# Designing a minibinder against a Pristionchus MSP domain-containing protein

The target is an MSP domain-containing protein from Pristionchus.

Target sequence: MPVAIEPAAATVPAAGGASTHTLTNSEAGKIMFKIKSSNNNEYRLKPVFGFIDAGATAQVEITRLAGPPKDDKFVIQFAPAPEGATDAQEAFKGATAAGDVTLSVKAE

Starting binder sequence: QLLEELPETEGVYEYARKMYDRLVREGKLSPPRPGYTREEILETVVQALEQEDDPEEYEEFIELAKKLQ

Modelled complex:
């Protein structure tokens, strides 16, 4: 997998909790990423956008707010980082995702 | 949706509420639960709008909202 997430699944309490996940960039070049959530009501993402240097990792934290038990997914889209880019949100405006990985979360 | 000339705090929260309602109508958010604060509404809307494929319409709002947070 050119970009991987570990763990790719988590269970958090429906009343609230946090989970940290590591993205690993196995590509030879720097990548940028964007995260799409199926549930912006109960989850806060940190960060929503980012860069990962070649061979490096980044941490993504999800924090759950109190709400009804529900299964959700976070799709991490990634693409090669444009040369000289410093703002991933801006860089993604002109880009097409090269691939994605999914984080599955159960709240119980 | 007019954010010009309004006090940044009140105008941003008013816009956030309107956008929240729109996102609920679009099926992208659930209605706010009892006890949701205006700050939670703002956080929810900002995160949802940041994820849009074409966020140009919302850039000024997002920028102003992040100053409040």
């Amino acid at each position: 997998m050119p970009v991987a997430i570990e763990p790719a699944a988590a269970t958090v309490p429906a009343a609230g909790g946090a989970s940290t996940h590591t993205l690993t960039n196995s590509e030879a070049g720097k990548i940028m990423f964007k995260i799409k959530s199926s549930n912006n009501n109960e989850y806060r993402l940190k960060p929503v956008f980012g860069f990962i240097d070649a061979g490096a990792t980044a941490q993504v934290e999800i924090t759950r707010l109190a709400g009804p038990p529900k299964d959700d997914k976070f799709v991490i889209q990634f693409a090669p980082a444009p040369e000289g880019a410093t703002d991933a949100q801006e860089a993604f405006k002109g880009a097409t995702a090269a691939g994605d990985v999914t984080l599955s979360v159960k709240a119980e | 949706q007019l954010l010009e000339e309004l006090p940044e705090t009140e105008g941003v929260y008013e816009y956030a509420r309107k956008m929240y309602d729109r996102l609920v109508r679009e099926g992208k958010l659930s209605p706010p639960r009892p006890g949701y604060t205006r700050e939670e509404i703002l956080e929810t809307v900002v995160q949802a709008l940041e994820q849009e494929d074409d966020p140009e319409e919302y850039e000024e709002f997002i920028e102003l909202a992040k100053k409040l947070q």

All structures and changes in binding here are computed rather than measured.

## 1. Mutant p.Asp53Glu

If the binder takes on p.Asp53Glu, its engagement with the target is predicted to be preserved. Asp53, in a binder loop, forms salt bridges with target Lys34 and Lys36. The longer glutamate keeps only the bridge to Lys36, which suggests that the Lys34 pairing is dispensable. The starting design stays in place.

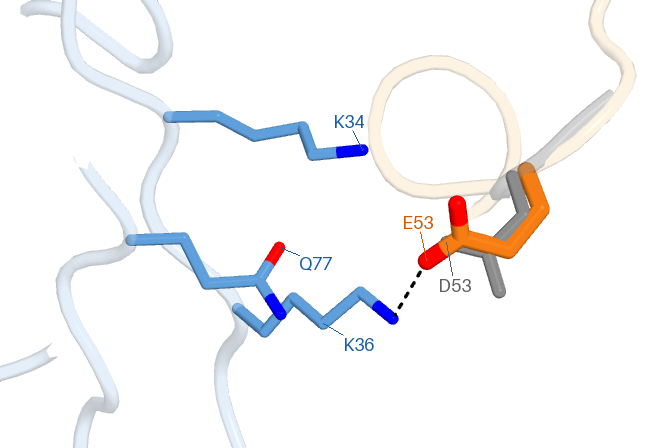
Binder mutation p.Asp53Glu, with the old side chain in gray, the new one in orange, and target Lys34, Lys36 and Gln77 in blue. Each close-up shows one of several predicted models, with close polar atoms joined by dashes; the description keeps to bonds found in a majority of the models.

## 2. Mutant p.Leu29Lys

Swapped into the best design so far, p.Leu29Lys impairs predicted binding. The binder's loop leucine rests against target Asn40 and Asn41, whereas lysine hardly reaches them. Binder Tyr36 and Thr44 gain contacts nearby, but these apparently cannot replace the leucine's nonpolar packing. Leucine stays.

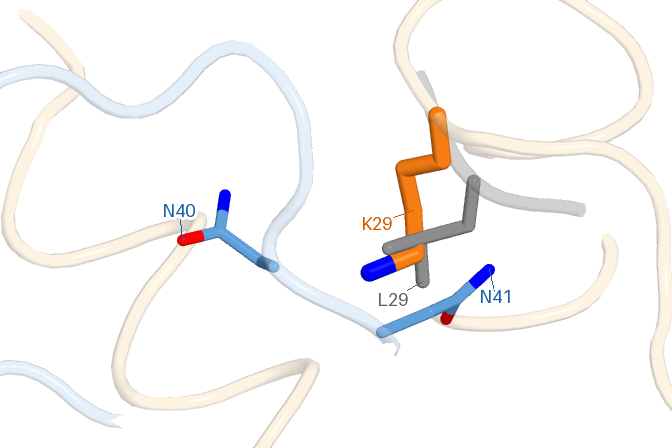
Binder p.Leu29Lys beside target Asn40 and Asn41.

## 3. Mutant p.Glu40Asp + p.Ala48Ser

For p.Glu40Asp + p.Ala48Ser, the prediction is that binding holds. Both sites lie in binder helix 2. Either acid at position 40 only grazes target Arg44. Serine keeps alanine's contact with target Asn40 and adds a hydrogen bond to it, while binder Arg33 settles against target Pro68. The additions bring no clear advantage, and the pair is set aside.

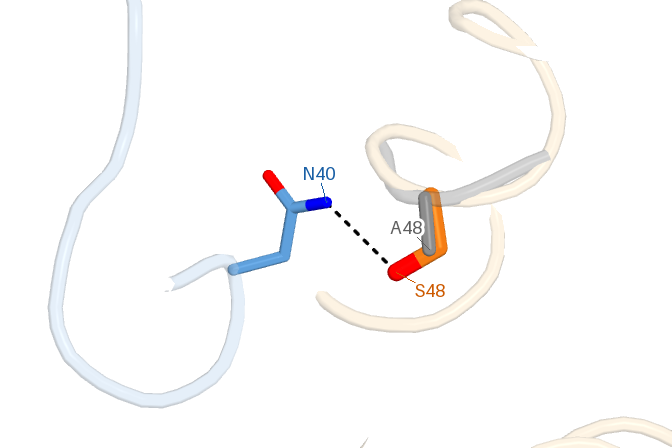
Binder p.Ala48Ser beside target Asn40.

## 4. Mutant p.Glu50Tyr

In the modelled complex, p.Glu50Tyr is an affinity-reducing change. On binder helix 2, the aromatic ring lies against target Val48, Phe49 and Gln89, which glutamate only brushes. However, binder Asp53 loses its salt bridges to target Lys34 and Lys36. The local gain in packing may be outweighed by this loss elsewhere, and glutamate is retained.

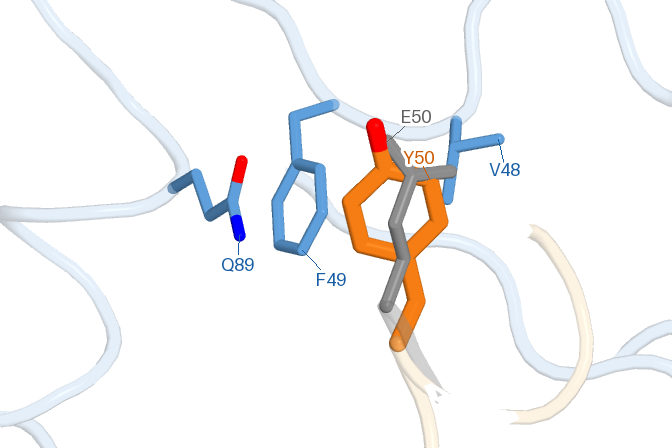
Binder p.Glu50Tyr with target Val48, Phe49 and Gln89.

## 5. Mutant p.Ser30Lys

Mutant p.Ser30Lys is expected to bind on par with the best design so far. This binder loop position hydrogen-bonds to target Asn41 through its backbone, so the bond can survive a change of side chain. Lysine adds packing against Asn41 and a salt bridge to target Glu42, perhaps worth little because water competes for exposed charges. The mutation is not adopted.

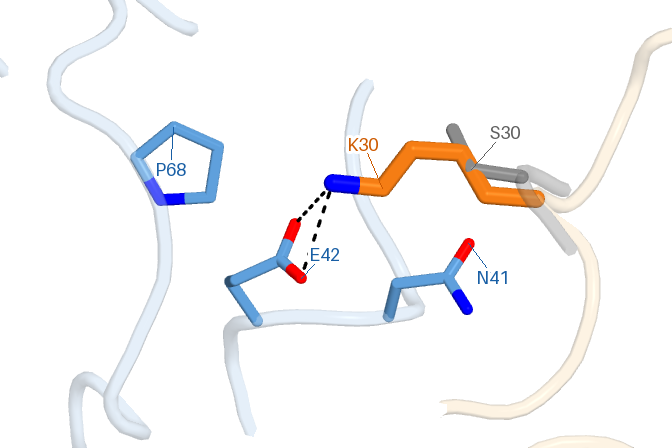
Binder p.Ser30Lys with target Asn41, Glu42 and Pro68.

## 6. Mutant p.Tyr20Phe + p.Glu56Ser

If the binder takes on p.Tyr20Phe + p.Glu56Ser, its engagement is predicted to be enhanced. In binder helix 1, removing the Tyr20 hydroxyl removes a hydrogen bond to target Asn41. Position 56, in helix 3, has no lasting contact with the target before or after. Elsewhere, binder Thr44 gains packing against target Asn40.

These contacts do not readily explain the gain, and neither mutation can be credited alone. Both are carried forward in the new best design so far.

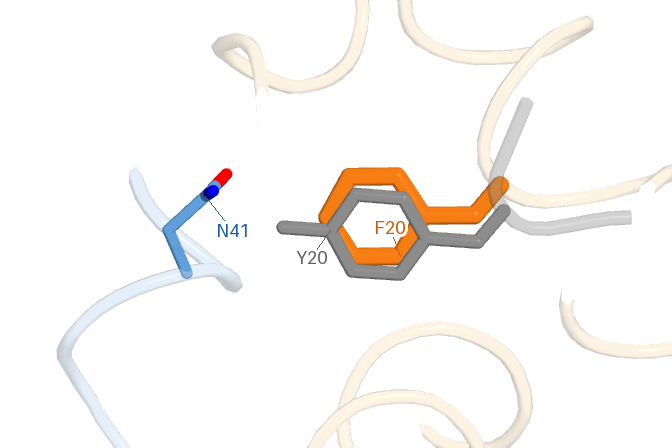
Binder p.Tyr20Phe beside target Asn41.

## 7. Mutant p.Gln51Asn

Introduced into the best design so far, p.Gln51Asn severely impairs predicted binding. Gln51, in binder helix 2, lies against target Lys36 and hydrogen-bonds to target Asn40 and the Ser37 backbone. Asparagine has the same amide on a shorter stem and loses the Asn40 bond, so reach probably matters.

Binder Thr44 also leaves target Asn40, and binder Glu40 loses a backbone hydrogen bond to target Arg44. Glutamine stays.

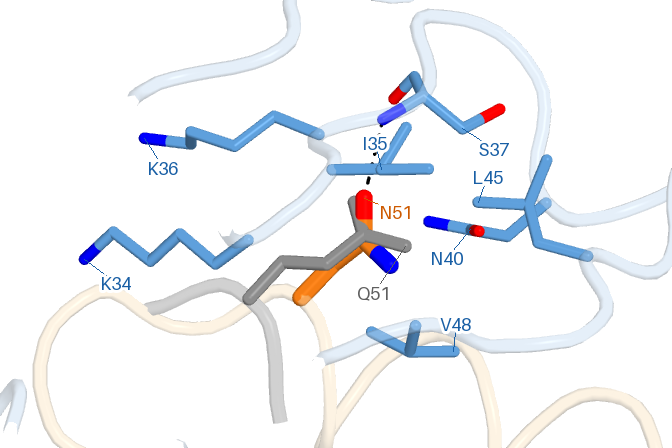
Binder p.Gln51Asn among target residues including Lys36, Ser37 and Asn40.

## 8. Mutant p.Arg33Glu + p.Glu43Pro

With p.Arg33Glu + p.Glu43Pro, computed binding worsens. Binder loop residue Arg33 forms a salt bridge with target Glu42 and a hydrogen bond to the target Ala66 backbone. Glutamate reverses the charge and loses both. In binder helix 2, Pro43 still touches target Arg44 but cannot keep the salt bridge, and proline may also strain the helix. Either mutation could be responsible, and neither is kept.

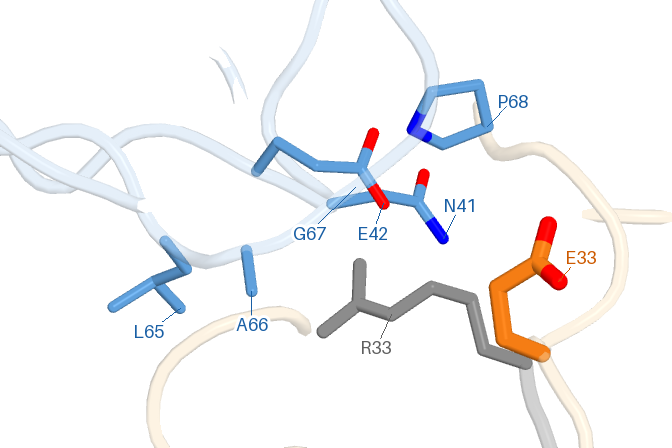
Binder p.Arg33Glu among target residues including Glu42, Ala66 and Pro68.

## 9. Mutant p.Gln51Arg

In the complex, p.Gln51Arg is predicted to be a strongly affinity-reducing change. The arginine cannot be placed reliably, so its contacts are unknown. A long, positive side chain plausibly fits poorly beside target Lys36, where neutral glutamine bonds to target Ser37 and Asn40. Glutamine again stays.

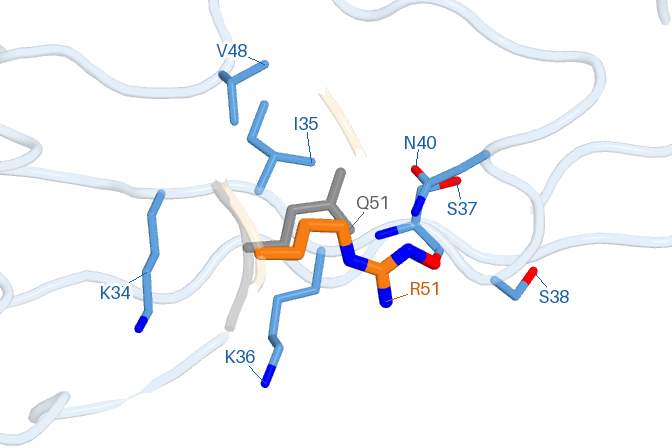
Binder p.Gln51Arg among target residues including Lys36, Ser37 and Asn40.

## 10. Mutant p.Phe20Tyr + p.Arg33Tyr

Mutant p.Phe20Tyr + p.Arg33Tyr is expected to bind far more loosely than the best design so far. Binder Tyr20 regains its hydrogen bond to target Asn41. Binder Tyr33 touches and hydrogen-bonds to target Glu42, but lacks arginine's salt bridge and its bond to the target Ala66 backbone.

Binder Glu50 gains contact with target Val48, while binder Glu40 and Thr44 lose their links to target Arg44 and Asn40, respectively. Losing the positive charge may contribute, as in mutant 8, but its effect is not isolated. The pair is dropped.

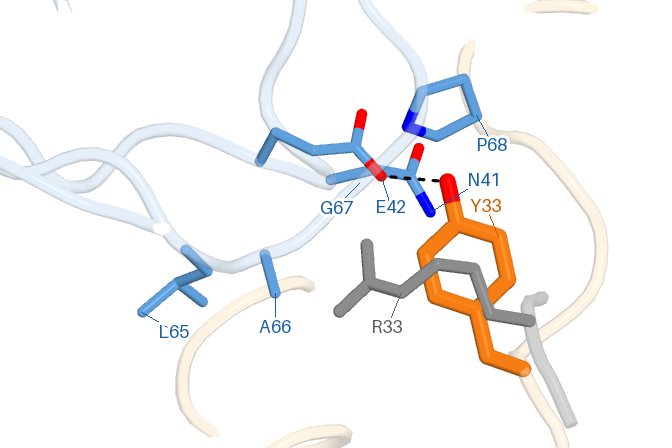
Binder p.Arg33Tyr among target residues including Glu42, Ala66 and Pro68.

## 11. Mutant p.Glu40Val

If the binder takes on p.Glu40Val, its engagement is expected to be enhanced. This helix 2 position keeps its backbone hydrogen bond to target Arg44, while binder Tyr36 loses a bond to the target Asn41 backbone. The contacts leave the improvement unexplained, though they suggest that no acidic side chain is needed here. Valine joins the best design so far.

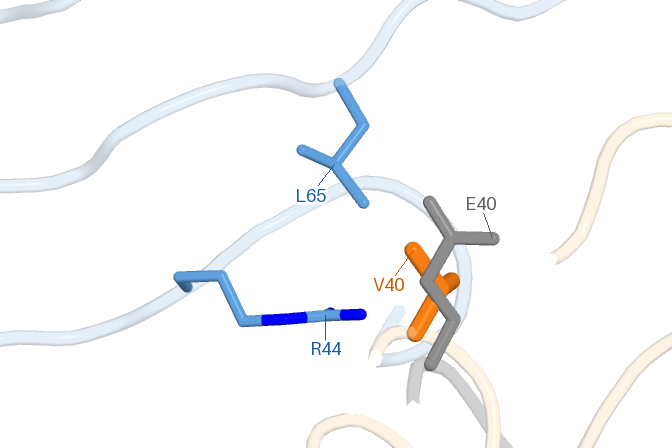
Binder p.Glu40Val with target Arg44 and Leu65.

## 12. Mutant p.Phe20Met

Swapped into the best design so far, p.Phe20Met leaves predicted binding about the same. Both nonpolar side chains only skim target Asn41 from binder helix 1, which may be why they are interchangeable. Binder Thr44 shifts its packing from target Asn40 to Asn41. Phenylalanine is retained.

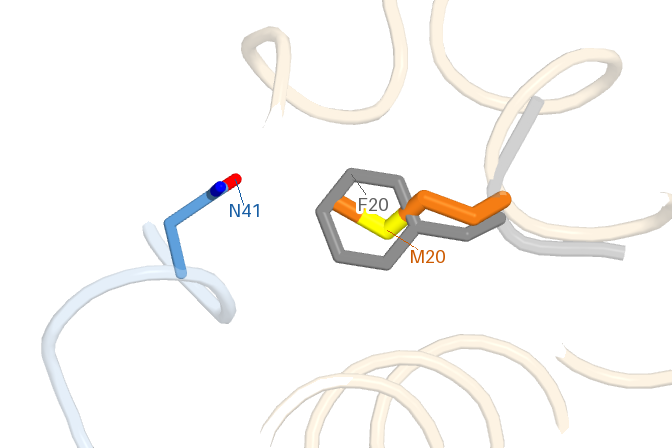
Binder p.Phe20Met beside target Asn41.

## 13. Mutant p.Glu43Thr + p.Ala48Leu

For p.Glu43Thr + p.Ala48Leu, computed binding holds. In binder helix 2, Thr43 stays against target Arg44 and replaces the salt bridge with a hydrogen bond. Leu48 touches target Asn40 as alanine does. Each site keeps its partner, which may explain the tolerance, although opposing effects could also cancel. Neither mutation is carried forward.

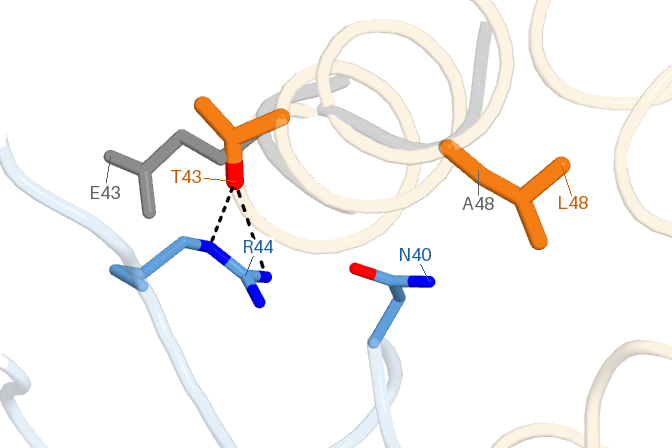
Binder p.Glu43Thr + p.Ala48Leu with target Asn40 and Arg44.

## 14. Mutant p.Val40Asn + p.Gln47His

In the modelled complex, p.Val40Asn + p.Gln47His sharply reduces affinity. Gln47, in binder helix 2, nestles against target Arg44 and Leu45 and hydrogen-bonds to target Asn40 and the backbones of Tyr43 and Leu45. Histidine keeps the packing but, of those bonds, only the one to Leu45.

Binder position 40 loses its backbone bond to target Arg44. Binder Tyr36 also loses a bond to target Asn41, and binder Thr44 leaves target Asn40. The thinner network is a likely cause, though the mutations' shares cannot be separated. Both are discarded.

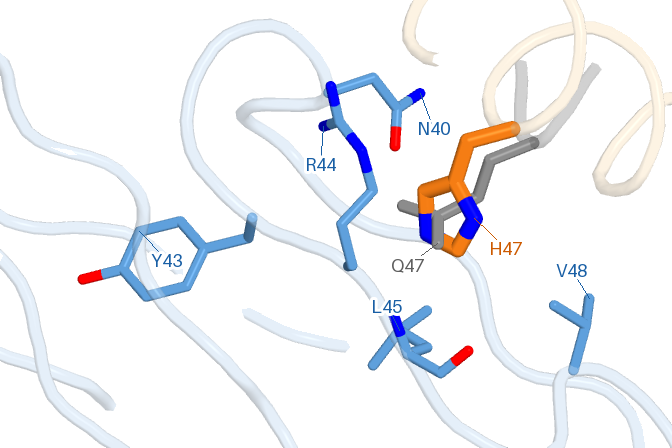
Binder p.Gln47His with target Asn40, Tyr43, Arg44, Leu45 and Val48.

## 15. Mutant p.Gln47Val

Mutant p.Gln47Val is predicted to bind more loosely than the best design so far. Valine touches target Asn40, but its short, nonpolar side chain makes none of glutamine's hydrogen bonds. Binder Leu29, Val40 and Thr44 also lose contacts, suggesting that the glutamine helps seat the surrounding interface. It is retained.

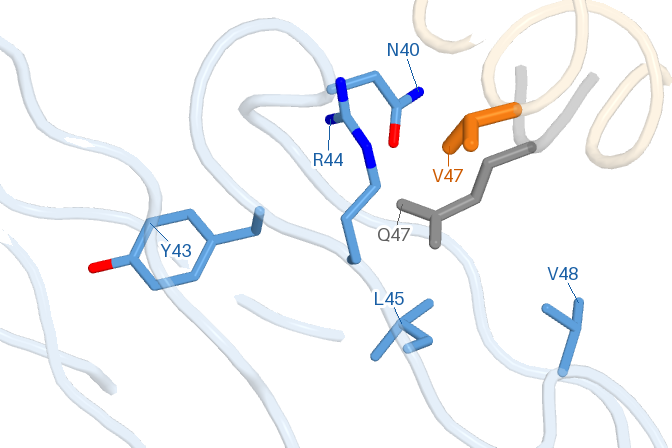
Binder p.Gln47Val with target Asn40, Tyr43, Arg44, Leu45 and Val48.

## 16. Mutant p.Glu39Lys

If the binder takes on p.Glu39Lys, its engagement is predicted to be preserved. Neither side chain at this helix 2 position makes a persistent contact with the target, which probably explains why reversing the charge matters so little. The mutation is not adopted.

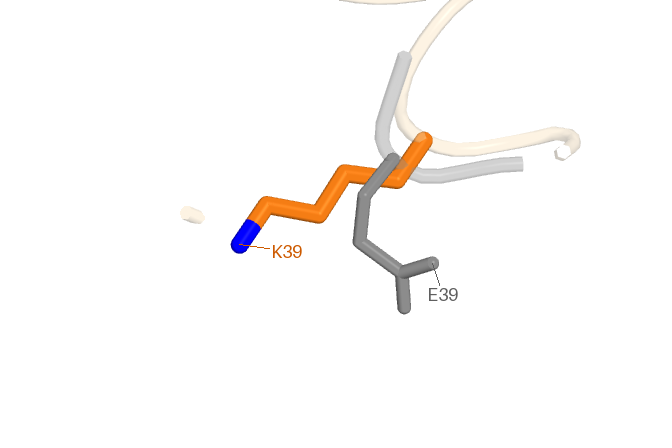
Binder p.Glu39Lys, with no target residue close enough to be drawn.

## The final design and what the target favors

The overall best design is mutant 11, which carries p.Tyr20Phe + p.Glu40Val + p.Glu56Ser. It is predicted to bind far better than the starting design, and its interface is modelled with confidence.

Final binder sequence: QLLEELPETEGVYEYARKMFDRLVREGKLSPPRPGYTREVILETVVQALEQEDDPSEYEEFIELAKKLQ

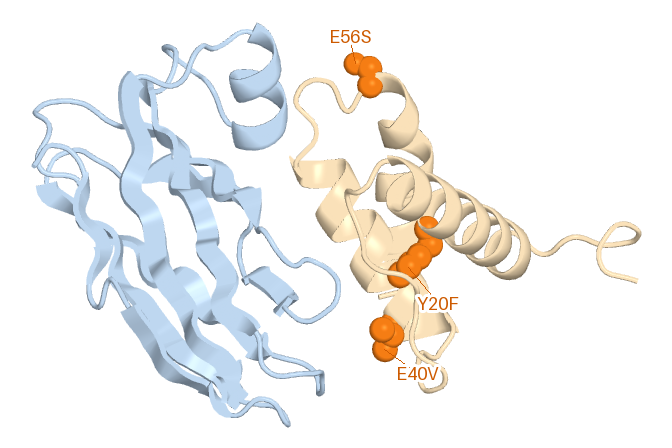
The final complex, with the target in pale blue, the binder in pale orange, and side chains that differ from the start as orange spheres.

The predictions favor glutamine at binder positions 47 and 51, where the amides reach target Asn40 and the backbone of nearby strands. Around them, they favor leucine at 29 against target Asn40 and Asn41, and probably an acid at 53 facing target Lys36. Arginine at 33, opposite target Glu42, also appears useful, although it is replaced only in double mutants.

Valine is favored over glutamate at binder position 40, and Phe20 with Ser56 is favored as a pair, with methionine also acceptable at 20. Binder positions 30 and 39 tolerate lysine. In combined mutations, position 48 accepts serine or leucine, and 43 accepts a threonine that still bonds to target Arg44.

The predictions argue against replacing either glutamine, putting lysine at binder position 29, or adding tyrosine at 50. Less certainly, they disfavor losing Arg33 or placing proline at 43. Preserving the hydrogen bonds around target Asn40 appears to matter more than simply adding contacts.